Fitting a minibinder to the sheet of a Varibaculum UPF0237 protein

The target was the UPF0237 protein HMPREF1862_00231 from Varibaculum: MKKPGSRNREIAGKERKLKHVKAIMTVTGIDHTGIIAAVSQALAQNQVNITNVSQTLMDEYFTMIMQLEFDENQIGLAQVQVAMAPVEEAERLVIKVQAEELFNAMHKL

The starting design was a 72-residue minibinder: SLERELFEEAKRAFRERLKERGINKEYEIIFIQLNEAPKGVIFVFIAAREKGGDKKEFAPVAFKDYKKYLNR

The site lay mostly on the target's beta strands, where Thr26, Thr28 and Thr63 mixed with the greasier Ile24, Met58, Tyr61 and Ile65. Target loops added the acidic Asp59, Glu60 and Glu100. The binder met this surface with three strands of its own.

Nothing was tested at the bench; all structures and effects on binding were computed. Each mutant was built on the best design so far, called the template, and compared with it.

The first mutation was Ile32Pro, in the binder's first strand, where isoleucine had rested against the target's Phe103 and His107. In the model, it left the binder about as sticky as before. Proline kept the Phe103 contact but not His107. Binder Gln33 and Asn35 gained hydrogen bonds to the target's backbone, perhaps offsetting that loss. The template stayed as it was.

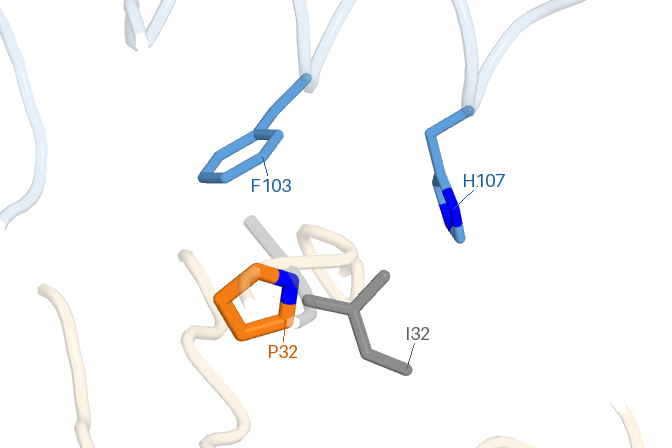
Ile32Pro beside target Phe103 and His107, with the old side chain gray, the new one orange and target residues blue. These views use one predicted model apiece and draw its polar contacts as dashes; only those that persist from model to model count as bonds in the text.

Ile29Leu + Pro60Ser changed a first-strand isoleucine that only grazed the target's Phe103, Asn104 and His107, and a third-strand proline that lay on target Met58. After these mutations, predicted affinity was higher, and the mutant became the template. Leu29 settled against His107 and Leu109 in the target's tail, which Lys11 and Arg15 of the binder's first helix now reached too. Ser60 hydrogen-bonded to target Thr63. Either the grip on the tail or a strand relieved of proline could explain the gain.

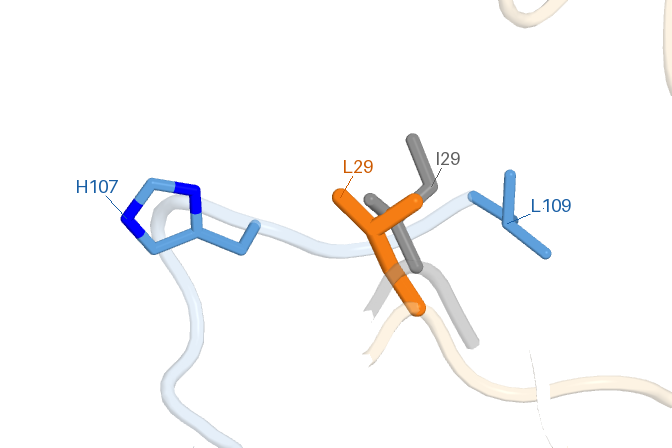
Ile29Leu with target His107 and Leu109.

Phe43Ser replaced a ring in the binder's second strand that touched the target's Thr28, Met58, Tyr61 and Thr63. With it, the modelled association deteriorated sharply. Serine hardly reached the threonines, and binder Asn35 and Ala37 lost their contacts with target Thr28 and Tyr61, respectively. The ring probably filled a central space and steadied its neighbors, so phenylalanine stayed.

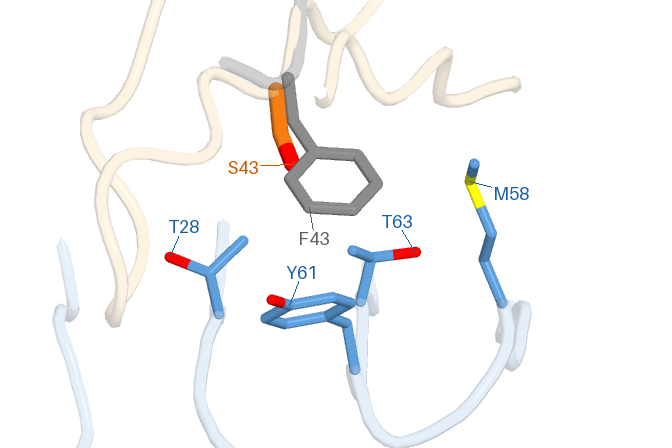
Phe43Ser with target Thr28, Met58, Tyr61 and Thr63.

Next came Arg49Asn + Phe58Tyr. In this template, second-strand Arg49 merely brushed target Phe103, while third-strand Phe58 lay across target Asn52, Ser54 and Ile65. When both mutations were applied, computed binding fell steeply, and neither was kept. The complex could not be modelled reliably, so no new contacts could be read. The added hydroxyl may have lacked room, but that is a guess, and the asparagine could share the blame.

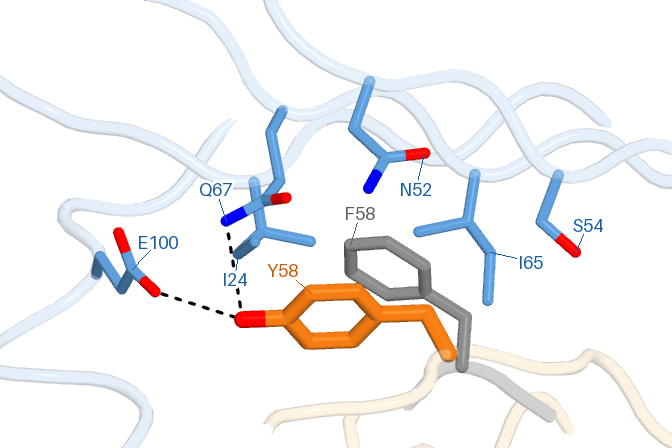
Phe58Tyr with target residues including Asn52, Ser54 and Ile65.

Pro38Ser + Ala62Pro altered the first and third strands. Pro38 had touched target Ile30 and made a backbone hydrogen bond to target Tyr61, while Ala62 scarcely met target Met58. This mutant was predicted to underperform the template and was dropped. Pro62 made firmer contact with Met58 and Ser38 hydrogen-bonded to Tyr61, but the Ile30 contact vanished, as did a salt bridge from binder Lys39 to target Glu60. Those losses plausibly outweighed the gain.

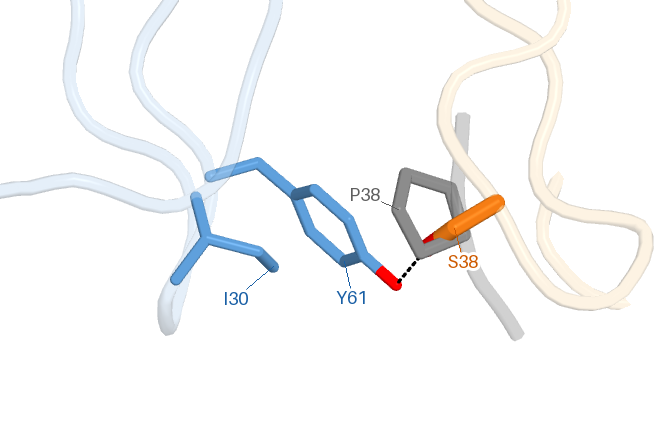
Pro38Ser with target Ile30 and Tyr61.

Phe31Tyr + Ala59Val added a hydroxyl to a first-strand ring lying on the target's Ile24, Thr26 and Gln98, and enlarged a third-strand alanine that skimmed target Ile65. The pair was computed to be roughly affinity-neutral and was not adopted. Tyr31 kept the ring's contacts and hydrogen-bonded to Thr26, but binder Gln33 lost its own bond to that threonine, which suggests a simple trade of partners. Elsewhere, binder Ser60 let go of target Thr63 while binder Arg49 paired with target Glu100.

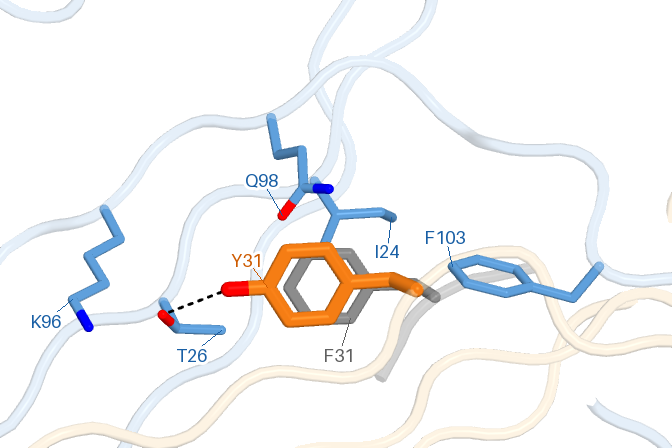
Phe31Tyr with target residues including Ile24, Thr26 and Gln98.

Val41Ala + Phe45Leu shrank two second-strand residues. Valine had leaned on target Tyr61, and phenylalanine had covered target Thr26, Thr63 and Ile65. The mutations made the binder less sticky in the prediction and were set aside. Ala41 still reached Tyr61, but Leu45 missed Thr63, and binder Phe43 slipped off target Thr28. Thinner coverage of the threonines was a likely cause, though neither mutation was tried alone.

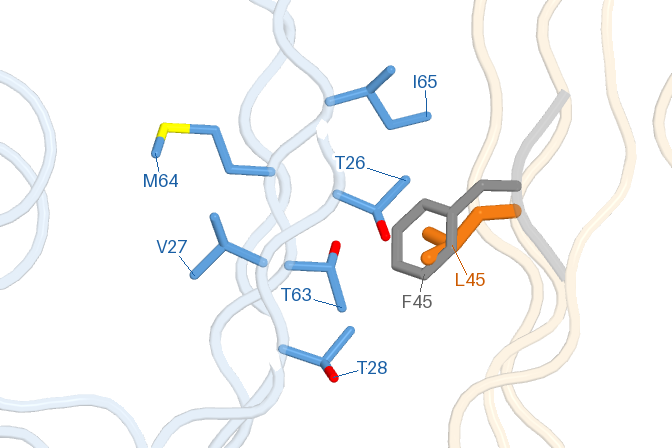
Phe45Leu with target residues including Thr26, Thr63 and Ile65.

Lys56Leu + Ala62Pro both fell in the third strand. Lys56 had hydrogen-bonded to target Gln67 and formed a salt bridge with target Glu100, close to the positive charge of target Lys22; Ala62 only grazed target Met58. Predicted affinity was higher afterward, and this became the template. Leu56 nestled against target Asn52 and Gln67, and Pro62 against Met58. Binder Arg49 took over the salt bridge, and binder Ala47 met target Ile24. Removing the repulsion between lysines may have helped, as may the proline, although it had also appeared in a losing pair.

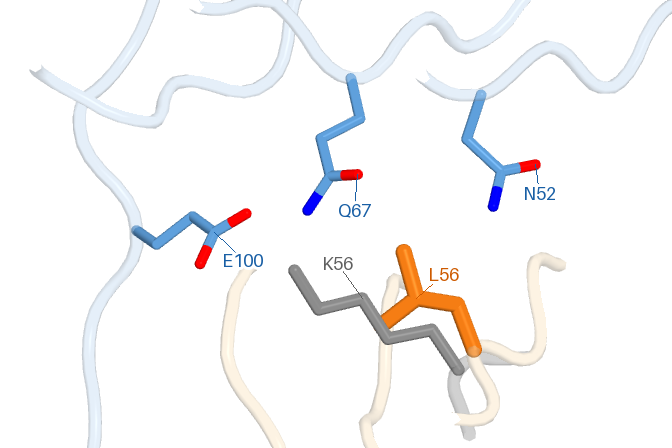
Lys56Leu with target Asn52, Gln67 and Glu100.

Ala37Val + Ile46Leu changed a first-strand alanine set against target Tyr61 and a second-strand isoleucine at the fringe of target Ile65. The modelled association worsened greatly, and the template stood. Both new residues kept the old contacts, but binder Pro38 no longer rested on target Ile30 and Tyr61, and binder Leu56 left target Asn52. The branched valine may have wedged its neighbor away, though a cost from Leu46 could not be excluded.

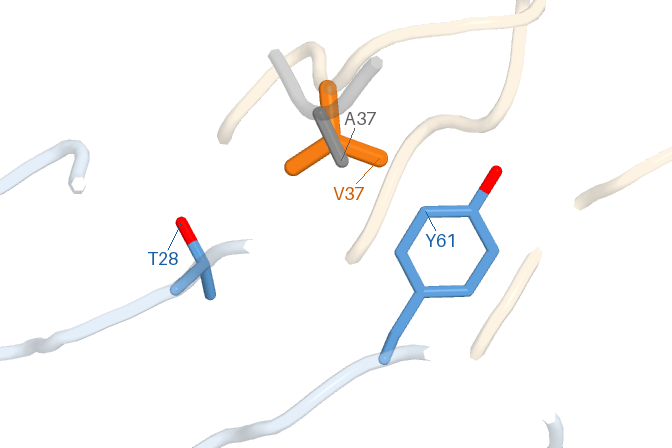
Ala37Val with target Thr28 and Tyr61.

Lys11Met + Phe31Tyr combined a helix mutation with the tyrosine seen earlier. Lys11 had hydrogen-bonded to the backbone of target Lys108 and touched target Leu109, while Phe31 still lay on target Ile24, Thr26 and Gln98. With both applied, predicted binding went down, and they were discarded. Met11 found no lasting contact, and Tyr31 again displaced binder Gln33 as the partner of Thr26. Since the tyrosine had been tolerated in another pair, a looser hold on the target's tail seemed the likelier cause.

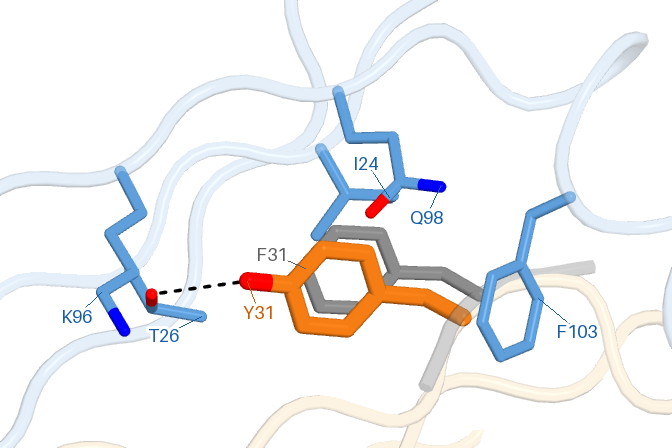
Phe31Tyr with target Ile24, Thr26, Lys96, Gln98 and Phe103.

Phe31Leu, on its own, replaced that same ring over target Ile24, Thr26 and Gln98. The binder bearing it was predicted to outperform the template and took its place. Leucine kept Ile24 and Gln98 and gave up Thr26. No new contact explained the gain, though a smaller side chain may have fitted more easily beside the hydrogen bonds to Thr26.

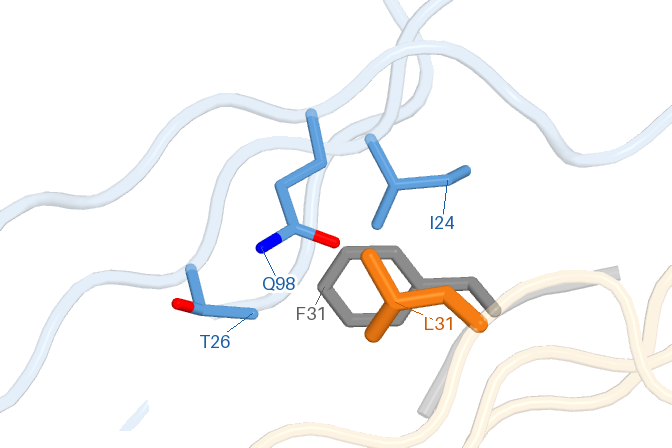
Phe31Leu with target Ile24, Thr26 and Gln98.

Arg49Gln removed the charge from the second-strand residue that now paired with target Glu100. It was an essentially affinity-neutral change in the model, and arginine stayed. Glutamine lost the salt bridge and only brushed target Leu102. The bridge was probably worth little, as is common where water competes for both charges.

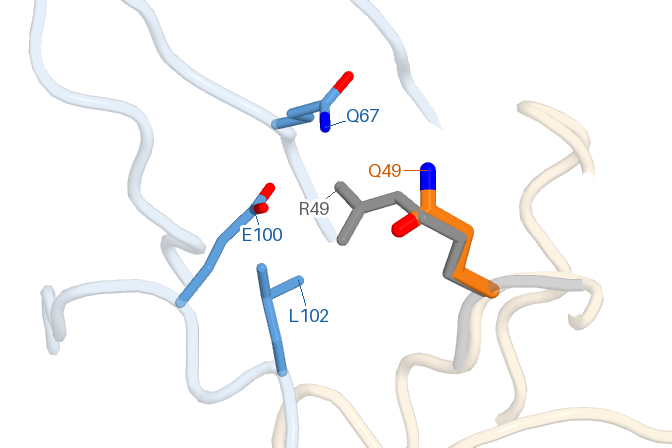
Arg49Gln with target Gln67, Glu100 and Leu102.

Ala37Gly + Pro38Ser changed adjacent first-strand residues that both pressed on target Tyr61, with the proline also touching target Ile30. They rendered the binder far less sticky in the prediction and were not kept. Gly37 had no stable contact, and Ser38 retained only the backbone hydrogen bond to Tyr61. Lost nonpolar contact and a floppier backbone probably both contributed.

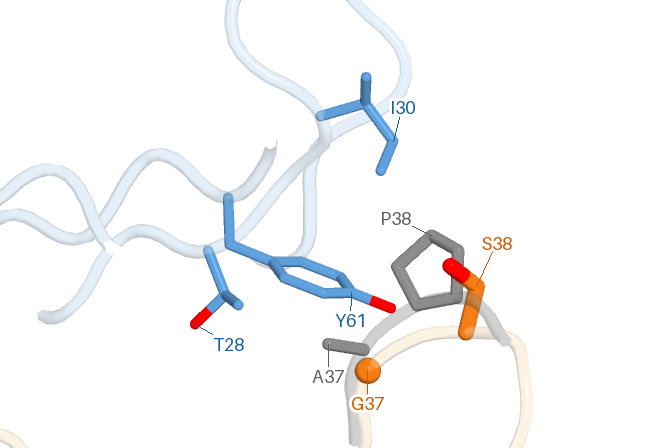
Ala37Gly + Pro38Ser with target Thr28, Ile30 and Tyr61.

Phe45Trp + Ala59Glu enlarged the ring covering target Thr26, Thr63 and Ile65, and put a charge where alanine had skimmed Ile65. Computed affinity was much lower afterward, and the template was unchanged. Trp45 kept the old contacts, reached target Met64 and hydrogen-bonded to target Thr28, while Glu59 found no steady partner. However, binder Ala47 lost target Ile24, and binder Ser60 lost target Thr63. The bulky ring may have pried the sheets apart, or the glutamate may have been poorly placed near a nonpolar surface.

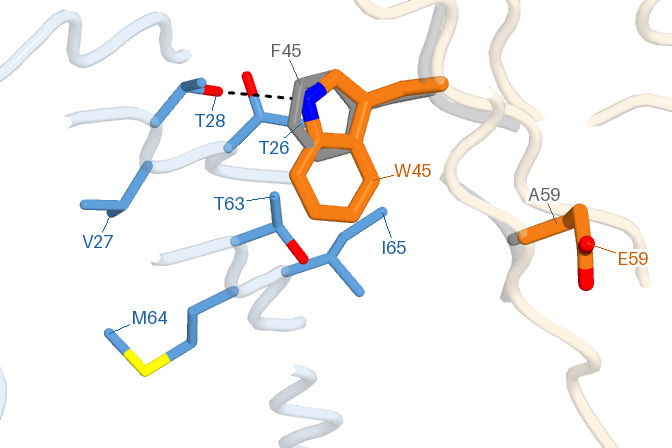
Phe45Trp + Ala59Glu with target residues including Thr26, Thr28, Thr63 and Ile65.

Arg49Lys offered a different positive side chain in place of the one paired with target Glu100. The modelled association seemed to hold, and the template was retained. Lysine made no persistent contact, and binder Ile30 lost its backbone hydrogen bond with target Glu101. As with glutamine, the salt bridge appeared dispensable.

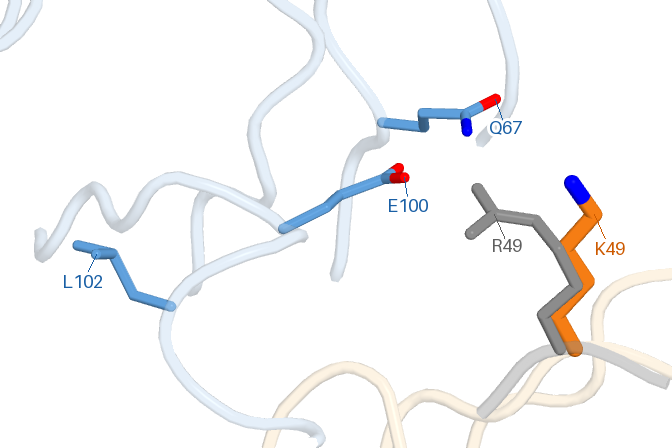
Arg49Lys with target Gln67, Glu100 and Leu102.

Phe43Gln put a flexible polar side chain where the ring met target Thr28, Met58, Tyr61 and Thr63. Predicted binding dropped a long way, and the mutation was rejected. Glutamine made only glancing contact with those residues. Although longer than serine, it apparently was no substitute for a broad hydrophobic face.

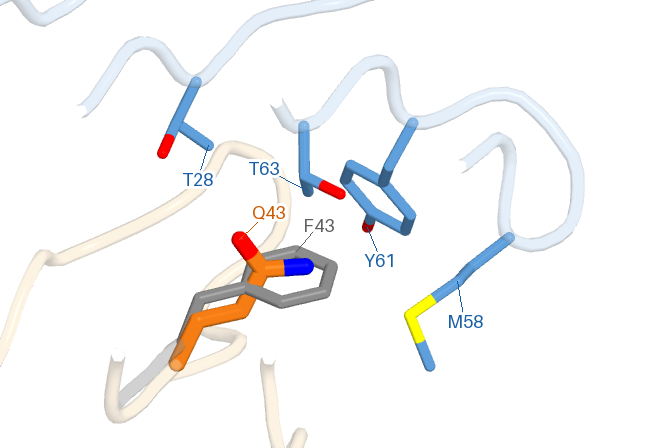
Phe43Gln with target Thr28, Met58, Tyr61 and Thr63.

The best design carried Ile29Leu + Phe31Leu + Lys56Leu + Pro60Ser + Ala62Pro. Its interface was modelled with confidence, and it was predicted to bind far better than the starting design.

Its sequence was: SLERELFEEAKRAFRERLKERGINKEYELILIQLNEAPKGVIFVFIAAREKGGDKLEFASVPFKDYKKYLNR

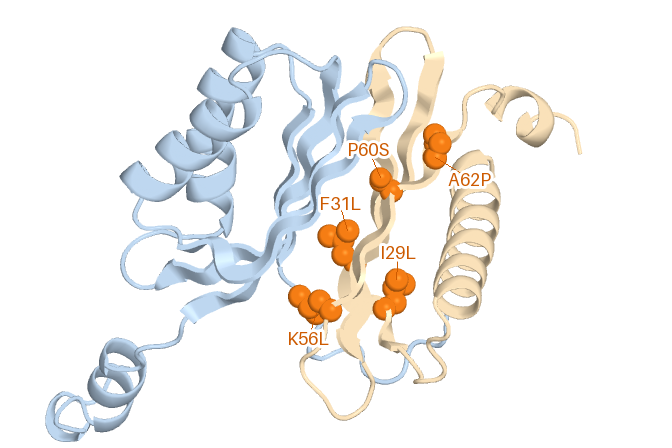
The final complex, with the target pale blue, the binder pale orange and side chains that differ from the start as orange spheres.

Against this target, the predictions favored a closely fitted, largely hydrophobic binder sheet. The clearest requirement was Phe43, over the target's Thr28, Met58, Tyr61 and Thr63, where both polar replacements cost heavily. Paired mutations also argued, less directly, for keeping the binder's Phe45 and Phe58 over target Ile65, and its small Ala37 and rigid Pro38 against target Tyr61.

Around that core, the predictions preferred leucine to an aromatic ring at binder position 31. The favorable pairs placed Leu29 on the target's tail, with binder Lys11 alongside, an uncharged Leu56 where lysine had faced target Lys22, Ser60 at target Thr63 and Pro62 on target Met58. The salt bridge from binder position 49 seemed optional. The things to avoid were polar residues at 43, changes in size at 37 or 45, and extra hydrogen bonds that came at the expense of neighboring contacts.